# Side-chain preferences of a minibinder against phenol hydroxylase

The target was a phenol hydroxylase from Actinomycetes, of which the sequence used may represent one domain. Its binding site combined a partly helical N-terminal segment, the faces of several strands and the loops around them. The binder was a helical miniprotein of 82 residues.

Target sequence: MSVRAIGEYKFPSRSRAELYGDDQLVHVWWRDNTFLAAAATFRVPTAMPFGEFVSTVVEPWAASDPDFEPGSERDWFVDDIPLRVRADASLSELGIGHKHTVSFQVG

Starting binder sequence: SSEEEIQRLFADLTADAASLFYDAKLKSKDGKISESEAKAIFEKVFQPGYDELKKENPEDAELFKRLMEDYLKHPHLYFPFN

Predicted complex (target, then binder):
Amino acid sequence: MSVRAIGEYKFPSRSRAELYGDDQLVHVWWRDNTFLAAAATFRVPTAMPFGEFVSTVVEPWAASDPDFEPGSERDWFVDDIPLRVRADASLSELGIGHKHTVSFQVG
Amino acid sequence: SSEEEIQRLFADLTADAASLFYDAKLKSKDGKISESEAKAIFEKVFQPGYDELKKENPEDAELFKRLMEDYLKHPHLYFPFN
């Protein structure tokens, strides 16, 4: 039995999308970070522009790590699939949905 | 890899715990949940996940345990309580 099957079978979801209306939960994970090891979880509008999401959600969170450098080059992913970012596109337009993980790697 | 699967399971459980947190916040007198109350909600969701995973795969359970302990010790790094 896989870890995913354990989660789906033993622990039925309490976080269905309809509970959130026009919002969604998005996890944010800074890959290979030794200070912020786990993903953080945020409730955000599905229509939020990606640039706004980065500047108002991701960067304030990432700044918890004193090594964070604003403006650093980043490679972005949604559930481990590379993301071609557009700052003016909404989360939904970029395919970033409920309980997806947006992650990044500096460098 | 099992690490990616464990991170995904943990994230799914944090979404469940966050949902219980928001429900509790809506039902609270002042729209606020203390850090200790939030930790209790998250621990209640995480603990059964750890217990079940430990029965199935102890090595995977060790990673889950490290994430759970760090999260509960430093919840302000991973979830805004408001």

All structures and outcomes described here were computational predictions, not laboratory measurements. Each variant carried one mutation and was compared with its parent, the best design at that point.

## L9F

Leu9, in the binder's first helix, rested against target Val3. Replacing it with phenylalanine was predicted to make the binder hold the target more tightly. Phe9 kept that contact and reached target Gly7 and Phe11, while binder Leu53 and Asp60 also settled against target Val3. The larger ring probably filled this nonpolar patch more completely. L9F became the parent.

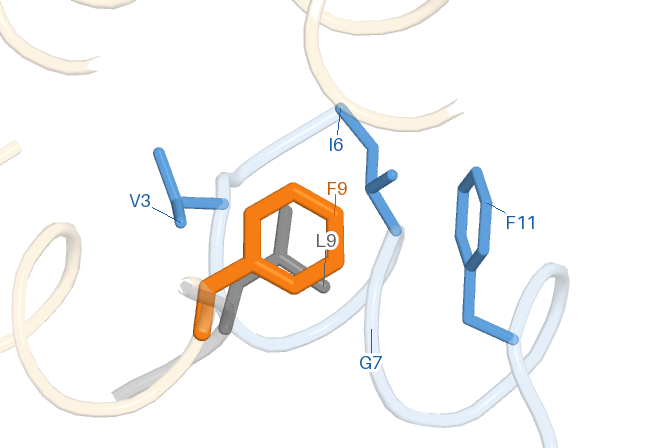
L9F, with the old side chain in gray, the new one in orange, and target Val3, Ile6, Gly7 and Phe11 in blue. The close-ups each come from a single predicted structure, whose polar contacts are dashed; the text goes by what most predictions agree on, which may be fewer bonds.

## A11G

Binder Ala11, in the first helix, lay against target His27 and hydrogen-bonded to it through its own backbone. A11G was predicted to be highly detrimental to binding and was discarded. The hydrogen bond survived, but the packing did not. Both the missing methyl group and glycine's tendency to loosen helices may have contributed.

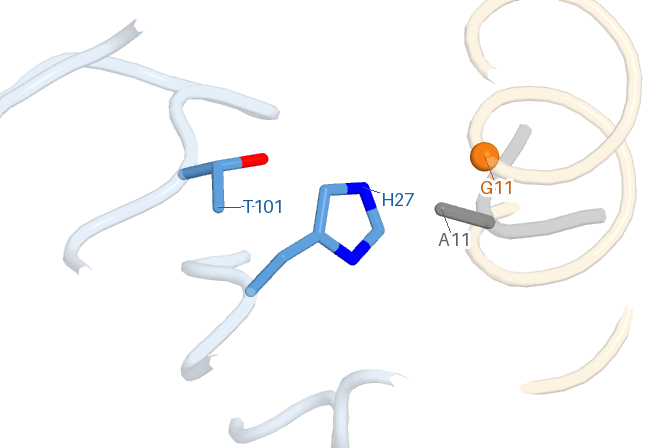
A11G beside target His27 and Thr101.

## A18I

Further along that helix, binder Ala18 only grazed target Tyr20 and Leu25. The binder bearing A18I was predicted to engage the target more tightly than its parent. Ile18 packed against Leu25 and Thr41 on the target's strands, apparently filling space that alanine had left open. This seemed to outweigh losses elsewhere, including the hydrogen bond from binder Thr14 to target Thr41. L9F/A18I became the parent.

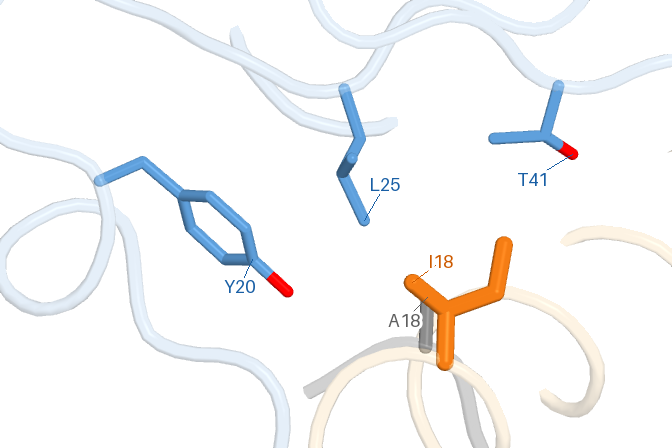
A18I with target Tyr20, Leu25 and Thr41.

## E4S

Glu4, early in the binder's first helix, touched target Trp29 and formed a salt bridge with target Arg31, but lay near the like-charged target Asp80. With E4S, predicted binding stayed much as before, and the parent was kept. Ser4 still met Trp29 and hydrogen-bonded to Asp80, so relief of repulsion may have offset the lost salt bridge.

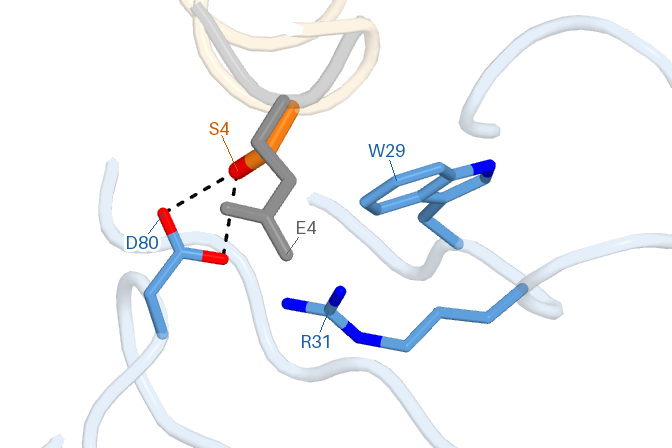
E4S among target Trp29, Arg31 and Asp80.

## F81L

Phe81, in the binder's C-terminal loop, had no persistent contact with the target. F81L was predicted to be neutral for binding and was not adopted. Leucine likewise stayed clear of the interface, which probably explained the indifference.

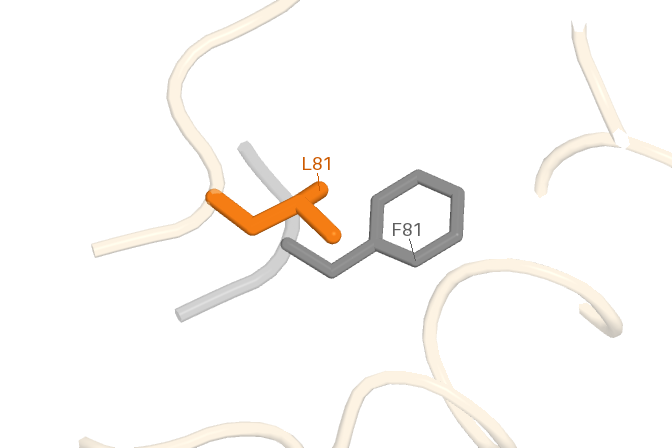
F81L, with no target residue near enough to be drawn.

## A11Q

Glutamine replaced binder Ala11, the small residue lying on target His27. The variant was expected to bind about as tightly as the parent, which was retained. Gln11 preserved the interactions with His27, reached target Ala39 and hydrogen-bonded to target Thr101, while binder Glu4 and Arg8 lost some packing. The position thus appeared to accept a longer side chain without profiting from it.

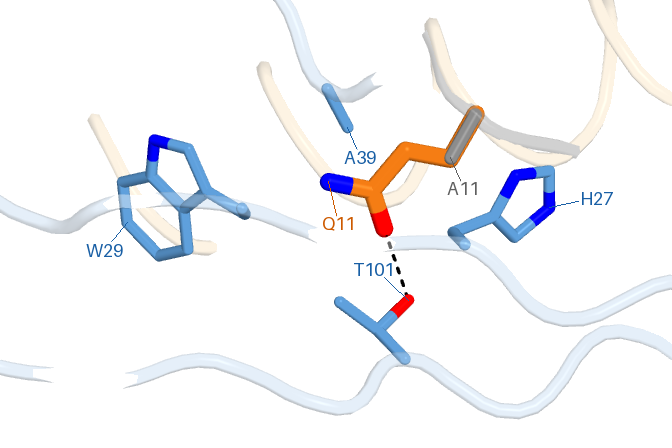
A11Q with target His27, Trp29, Ala39 and Thr101.

## Y78I

Tyr78, in the binder's C-terminal loop, lay across target Ala38 and Ala40, hydrogen-bonded to the backbone of target Ala37 and paired its main chain with that of target Thr41. Y78I weakened predicted binding and was set aside. Ile78 made no lasting contact with the target, suggesting that a shorter, branched side chain without a hydroxyl could not anchor the loop.

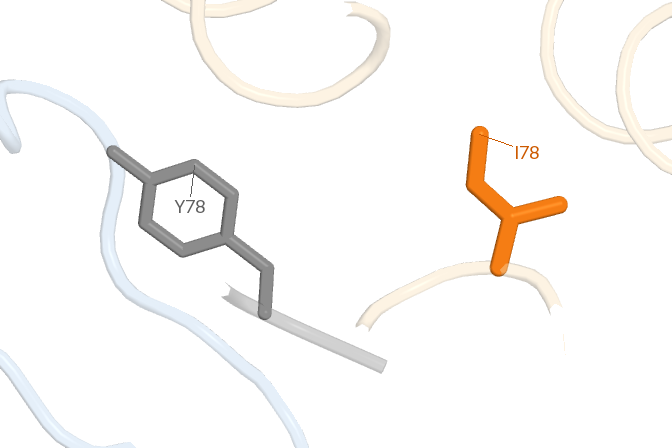
Y78I, with the old binder laid onto the new pose and no target residue near enough to be drawn.

## P48K

Pro48, in the binder's second helix, leaned on target Phe11. P48K was computed to be neutral for binding, and the parent stood. Lys48 touched the same ring, its methylene groups presumably substituting for those of proline.

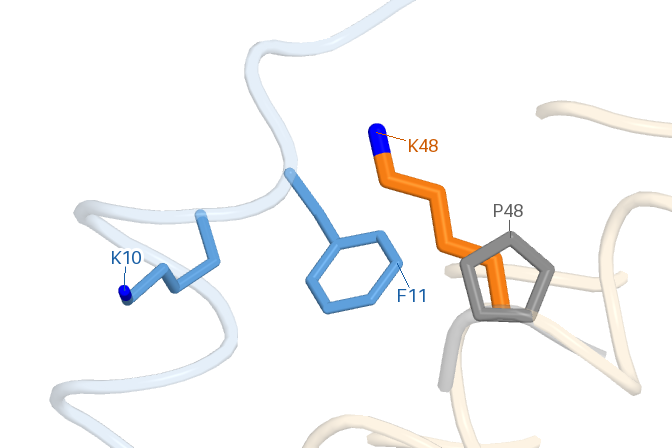
P48K beside target Lys10 and Phe11.

## A15H

Binder Ala15, in the first helix, packed against target Lys99, and its backbone hydrogen-bonded to target Ser15. The A15H variant was predicted to bind far less tightly than the parent and was rejected. His15 added contact with target Leu25, but the backbone hydrogen bond disappeared, as did those from binder Ser19 to target Ser15 and Tyr20. The bulky ring probably displaced a closely seated stretch of helix.

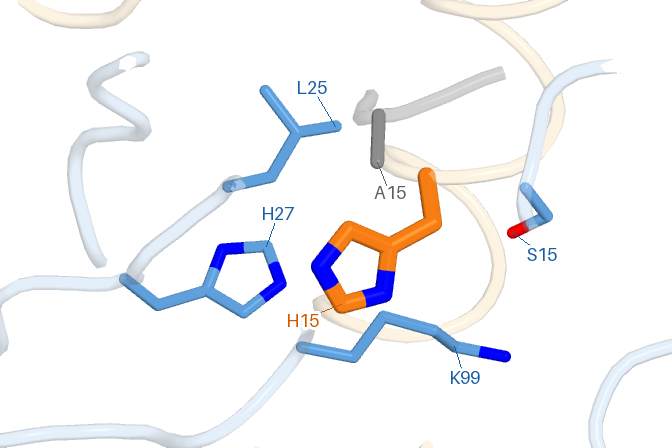
A15H among target Ser15, Leu25, His27 and Lys99.

## P48G

P48G removed the binder's proline ring that rested on target Phe11. Modelled binding was essentially unchanged, so proline was kept. Gly48 only brushed Phe11, which, together with the lysine result, implied that this contact contributed little.

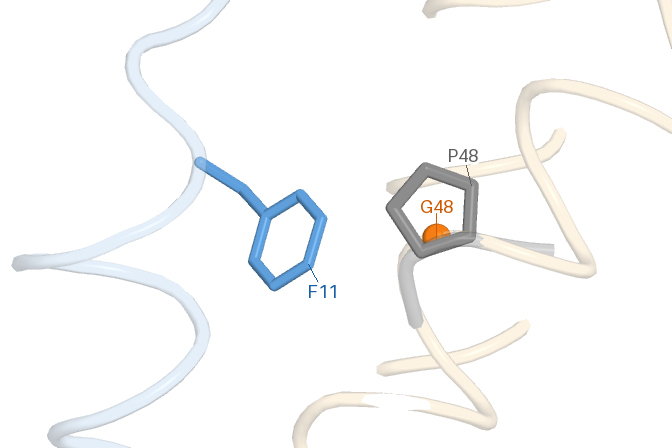
P48G next to target Phe11.

## L67V

Leu67, in the binder's third helix, covered Ala37 and Ala38 in a target loop. L67V was predicted to be severely detrimental to binding and was dropped. Val67 lost Ala37 and scarcely reached Ala38. Since both side chains are hydrophobic, leucine's reach was probably what mattered, although valine's poorer fit to helices may have added to the cost.

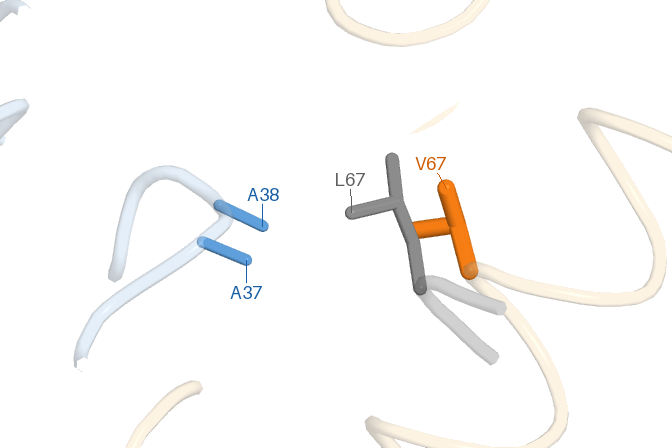
L67V with target Ala37 and Ala38.

## E3V

Binder Glu3, in the first helix, touched target Trp29 and sat near the negative charge of target Asp32. The binder bearing E3V was predicted to engage the target about as tightly as the parent and did not replace it. The valine kept the tryptophan contact and removed the like-charge pairing, suggesting that this repulsion had cost little.

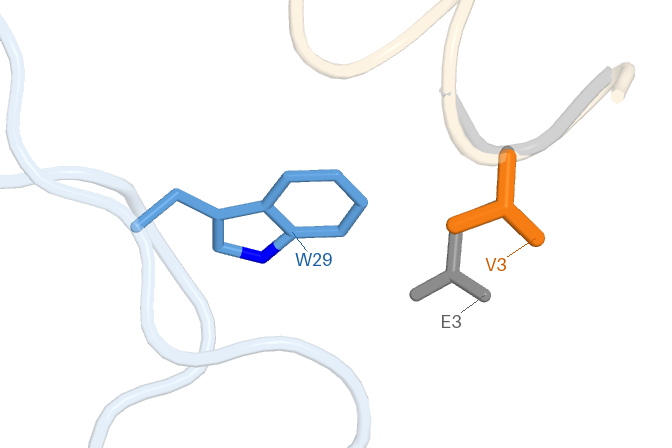
E3V beside target Trp29.

## R8H

Arg8, in the binder's first helix, formed a salt bridge with target Asp80 and lay along target Asp79, hydrogen-bonding to its backbone. R8H left predicted affinity about where it had been and was not carried forward. His8 hydrogen-bonded to Asp80 and packed against it and target Thr101, while binder Asp12 gained a salt bridge to target Lys99. These polar interactions plausibly made up for those lost.

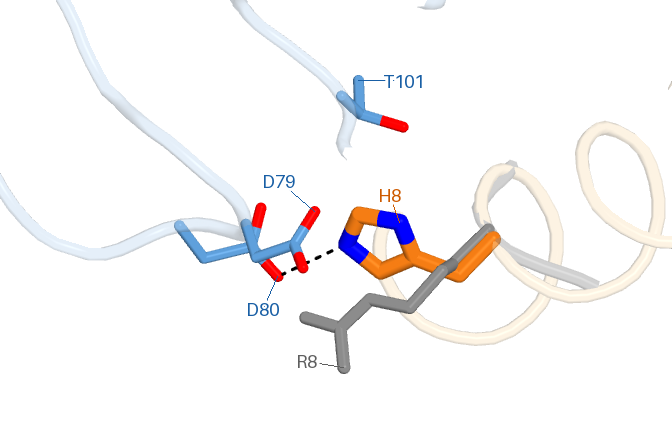
R8H with target Asp79, Asp80 and Thr101.

## D70L

Asp70, in the binder's third helix, sat at the fringe of target Phe35, Ala37 and Ala38. D70L was predicted to impair binding, and the parent was retained. Leu70 hardly met Ala37, while binder Leu77 lost its packing against target Leu36 and binder Tyr78 its hydrogen bond to Ala37. A nonpolar group may have been ill suited to the target's loop backbone, unsettling the neighboring contacts.

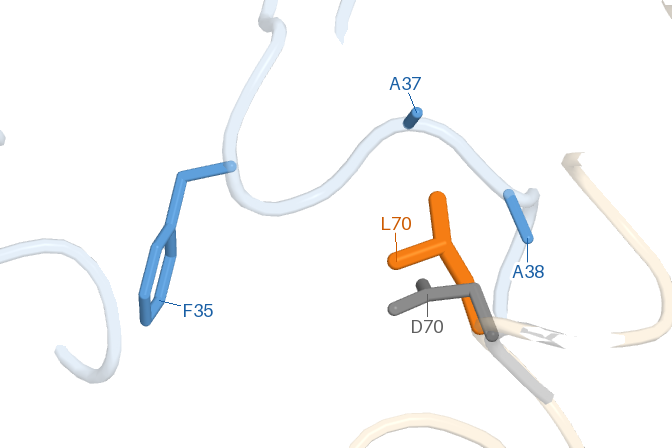
D70L near target Phe35, Ala37 and Ala38.

## I18G

I18G removed the binder side chain that packed against target Leu25 and Thr41. The variant was modelled as binding far more weakly than the parent and was discarded. Gly18 had no stable contact, and binder Ser19 lost its hydrogen bonds to target Ser15 and Tyr20. The order of isoleucine over alanine over glycine was consistent with a need for nonpolar bulk, with glycine perhaps also destabilizing the helix.

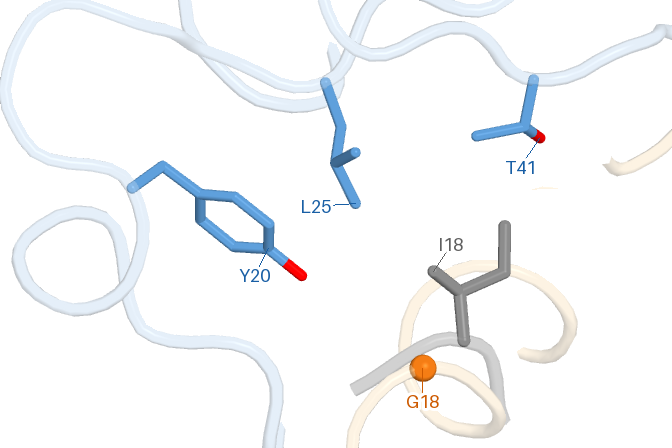
I18G with target Tyr20, Leu25 and Thr41.

## D70N

D70N placed an amide where binder Asp70 had skirted target Phe35, Ala37 and Ala38. The binder was expected to hold the target much as before, and aspartate was kept. Asn70 hydrogen-bonded to the backbones of Phe35 and Ala37, but the main-chain bond between binder Tyr78 and target Thr41 was lost. Set beside the leucine result, this suggested a preference for a small polar residue, charged or not.

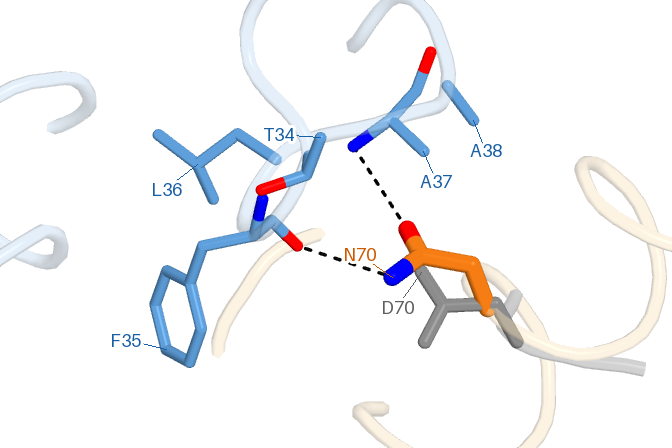
D70N along the target loop from Thr34 to Ala38.

## L77E

Leu77, in the binder's C-terminal loop, packed against target Leu36, and its backbone hydrogen-bonded to target Trp61. L77E was predicted to be detrimental to binding and was rejected. Glu77 kept the backbone bond and added one to target Ser64, but gave up Leu36. The new polar contact apparently could not replace the hydrophobic one.

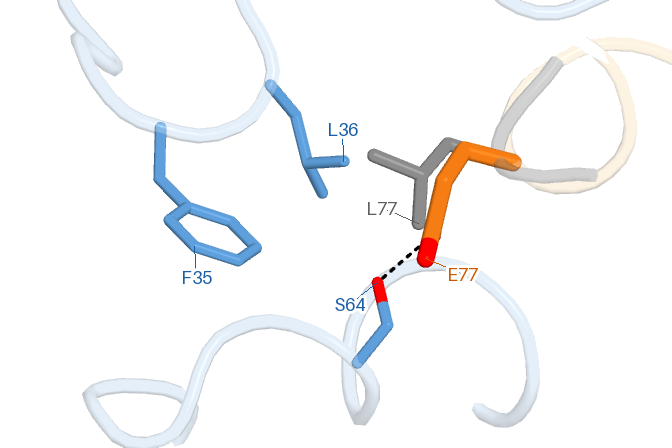
L77E with target Phe35, Leu36 and Ser64.

## L77R

Binder Leu77, the partner of target Leu36 and Trp61, was next changed to arginine. This variant was predicted to bind about as tightly as the parent, which stayed in place. Arg77 preserved both interactions, packed against target Phe35 and hydrogen-bonded to its backbone. Its long aliphatic stem probably supplied the packing that glutamate had not.

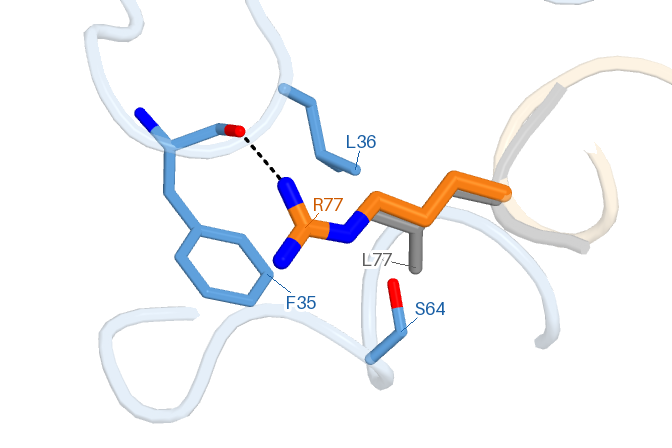
L77R with target Phe35, Leu36 and Ser64.

## E5D

Glu5, in the binder's first helix, rested on target Val3. E5D made no appreciable difference to predicted binding and was not adopted. Asp5 kept that contact and formed a salt bridge with target Arg4. However, Arg4 now also lay near binder Arg8, and their repulsion may have cancelled the gain.

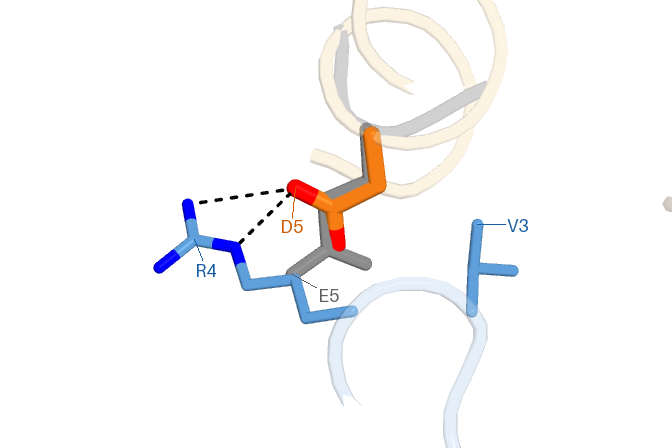
E5D beside target Val3 and Arg4.

## L9F/A18I and the preferences of the target

The best design overall was L9F/A18I. It was predicted to bind far better than the starting design, and its interface was modelled with confidence.

Final binder sequence: SSEEEIQRFFADLTADAISLFYDAKLKSKDGKISESEAKAIFEKVFQPGYDELKKENPEDAELFKRLMEDYLKHPHLYFPFN

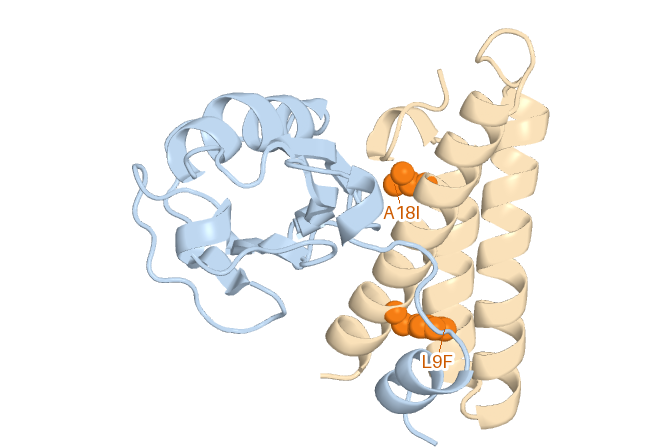
The whole final complex, with the target in pale blue, the binder in pale orange and the L9F/A18I side chains as orange spheres.

The predictions favored a binder whose first helix filled the target's nonpolar patches, with an aromatic ring at position 9 against target Val3, Gly7 and Phe11, and a substantial aliphatic side chain at position 18 against target Leu25 and Thr41. Between them, binder position 15 was better left small, and position 11 accepted alanine or glutamine against target His27. Along the target loop from Phe35 to Ala38, the predictions favored binder Leu67 and Tyr78, a small polar residue at position 70, and a side chain at position 77 able to pack against target Leu36, as leucine and arginine did.

The binder changes to avoid, on these predictions, were glycine at 11 or 18, histidine at 15 and valine at 67, followed by leucine at 70, glutamate at 77 and isoleucine at 78. The mutations tried at binder positions 3, 4, 5, 8, 48 and 81 made little difference. Overall, predicted affinity responded more to well-fitted packing than to added hydrogen bonds or rearranged charges at the edge of the interface.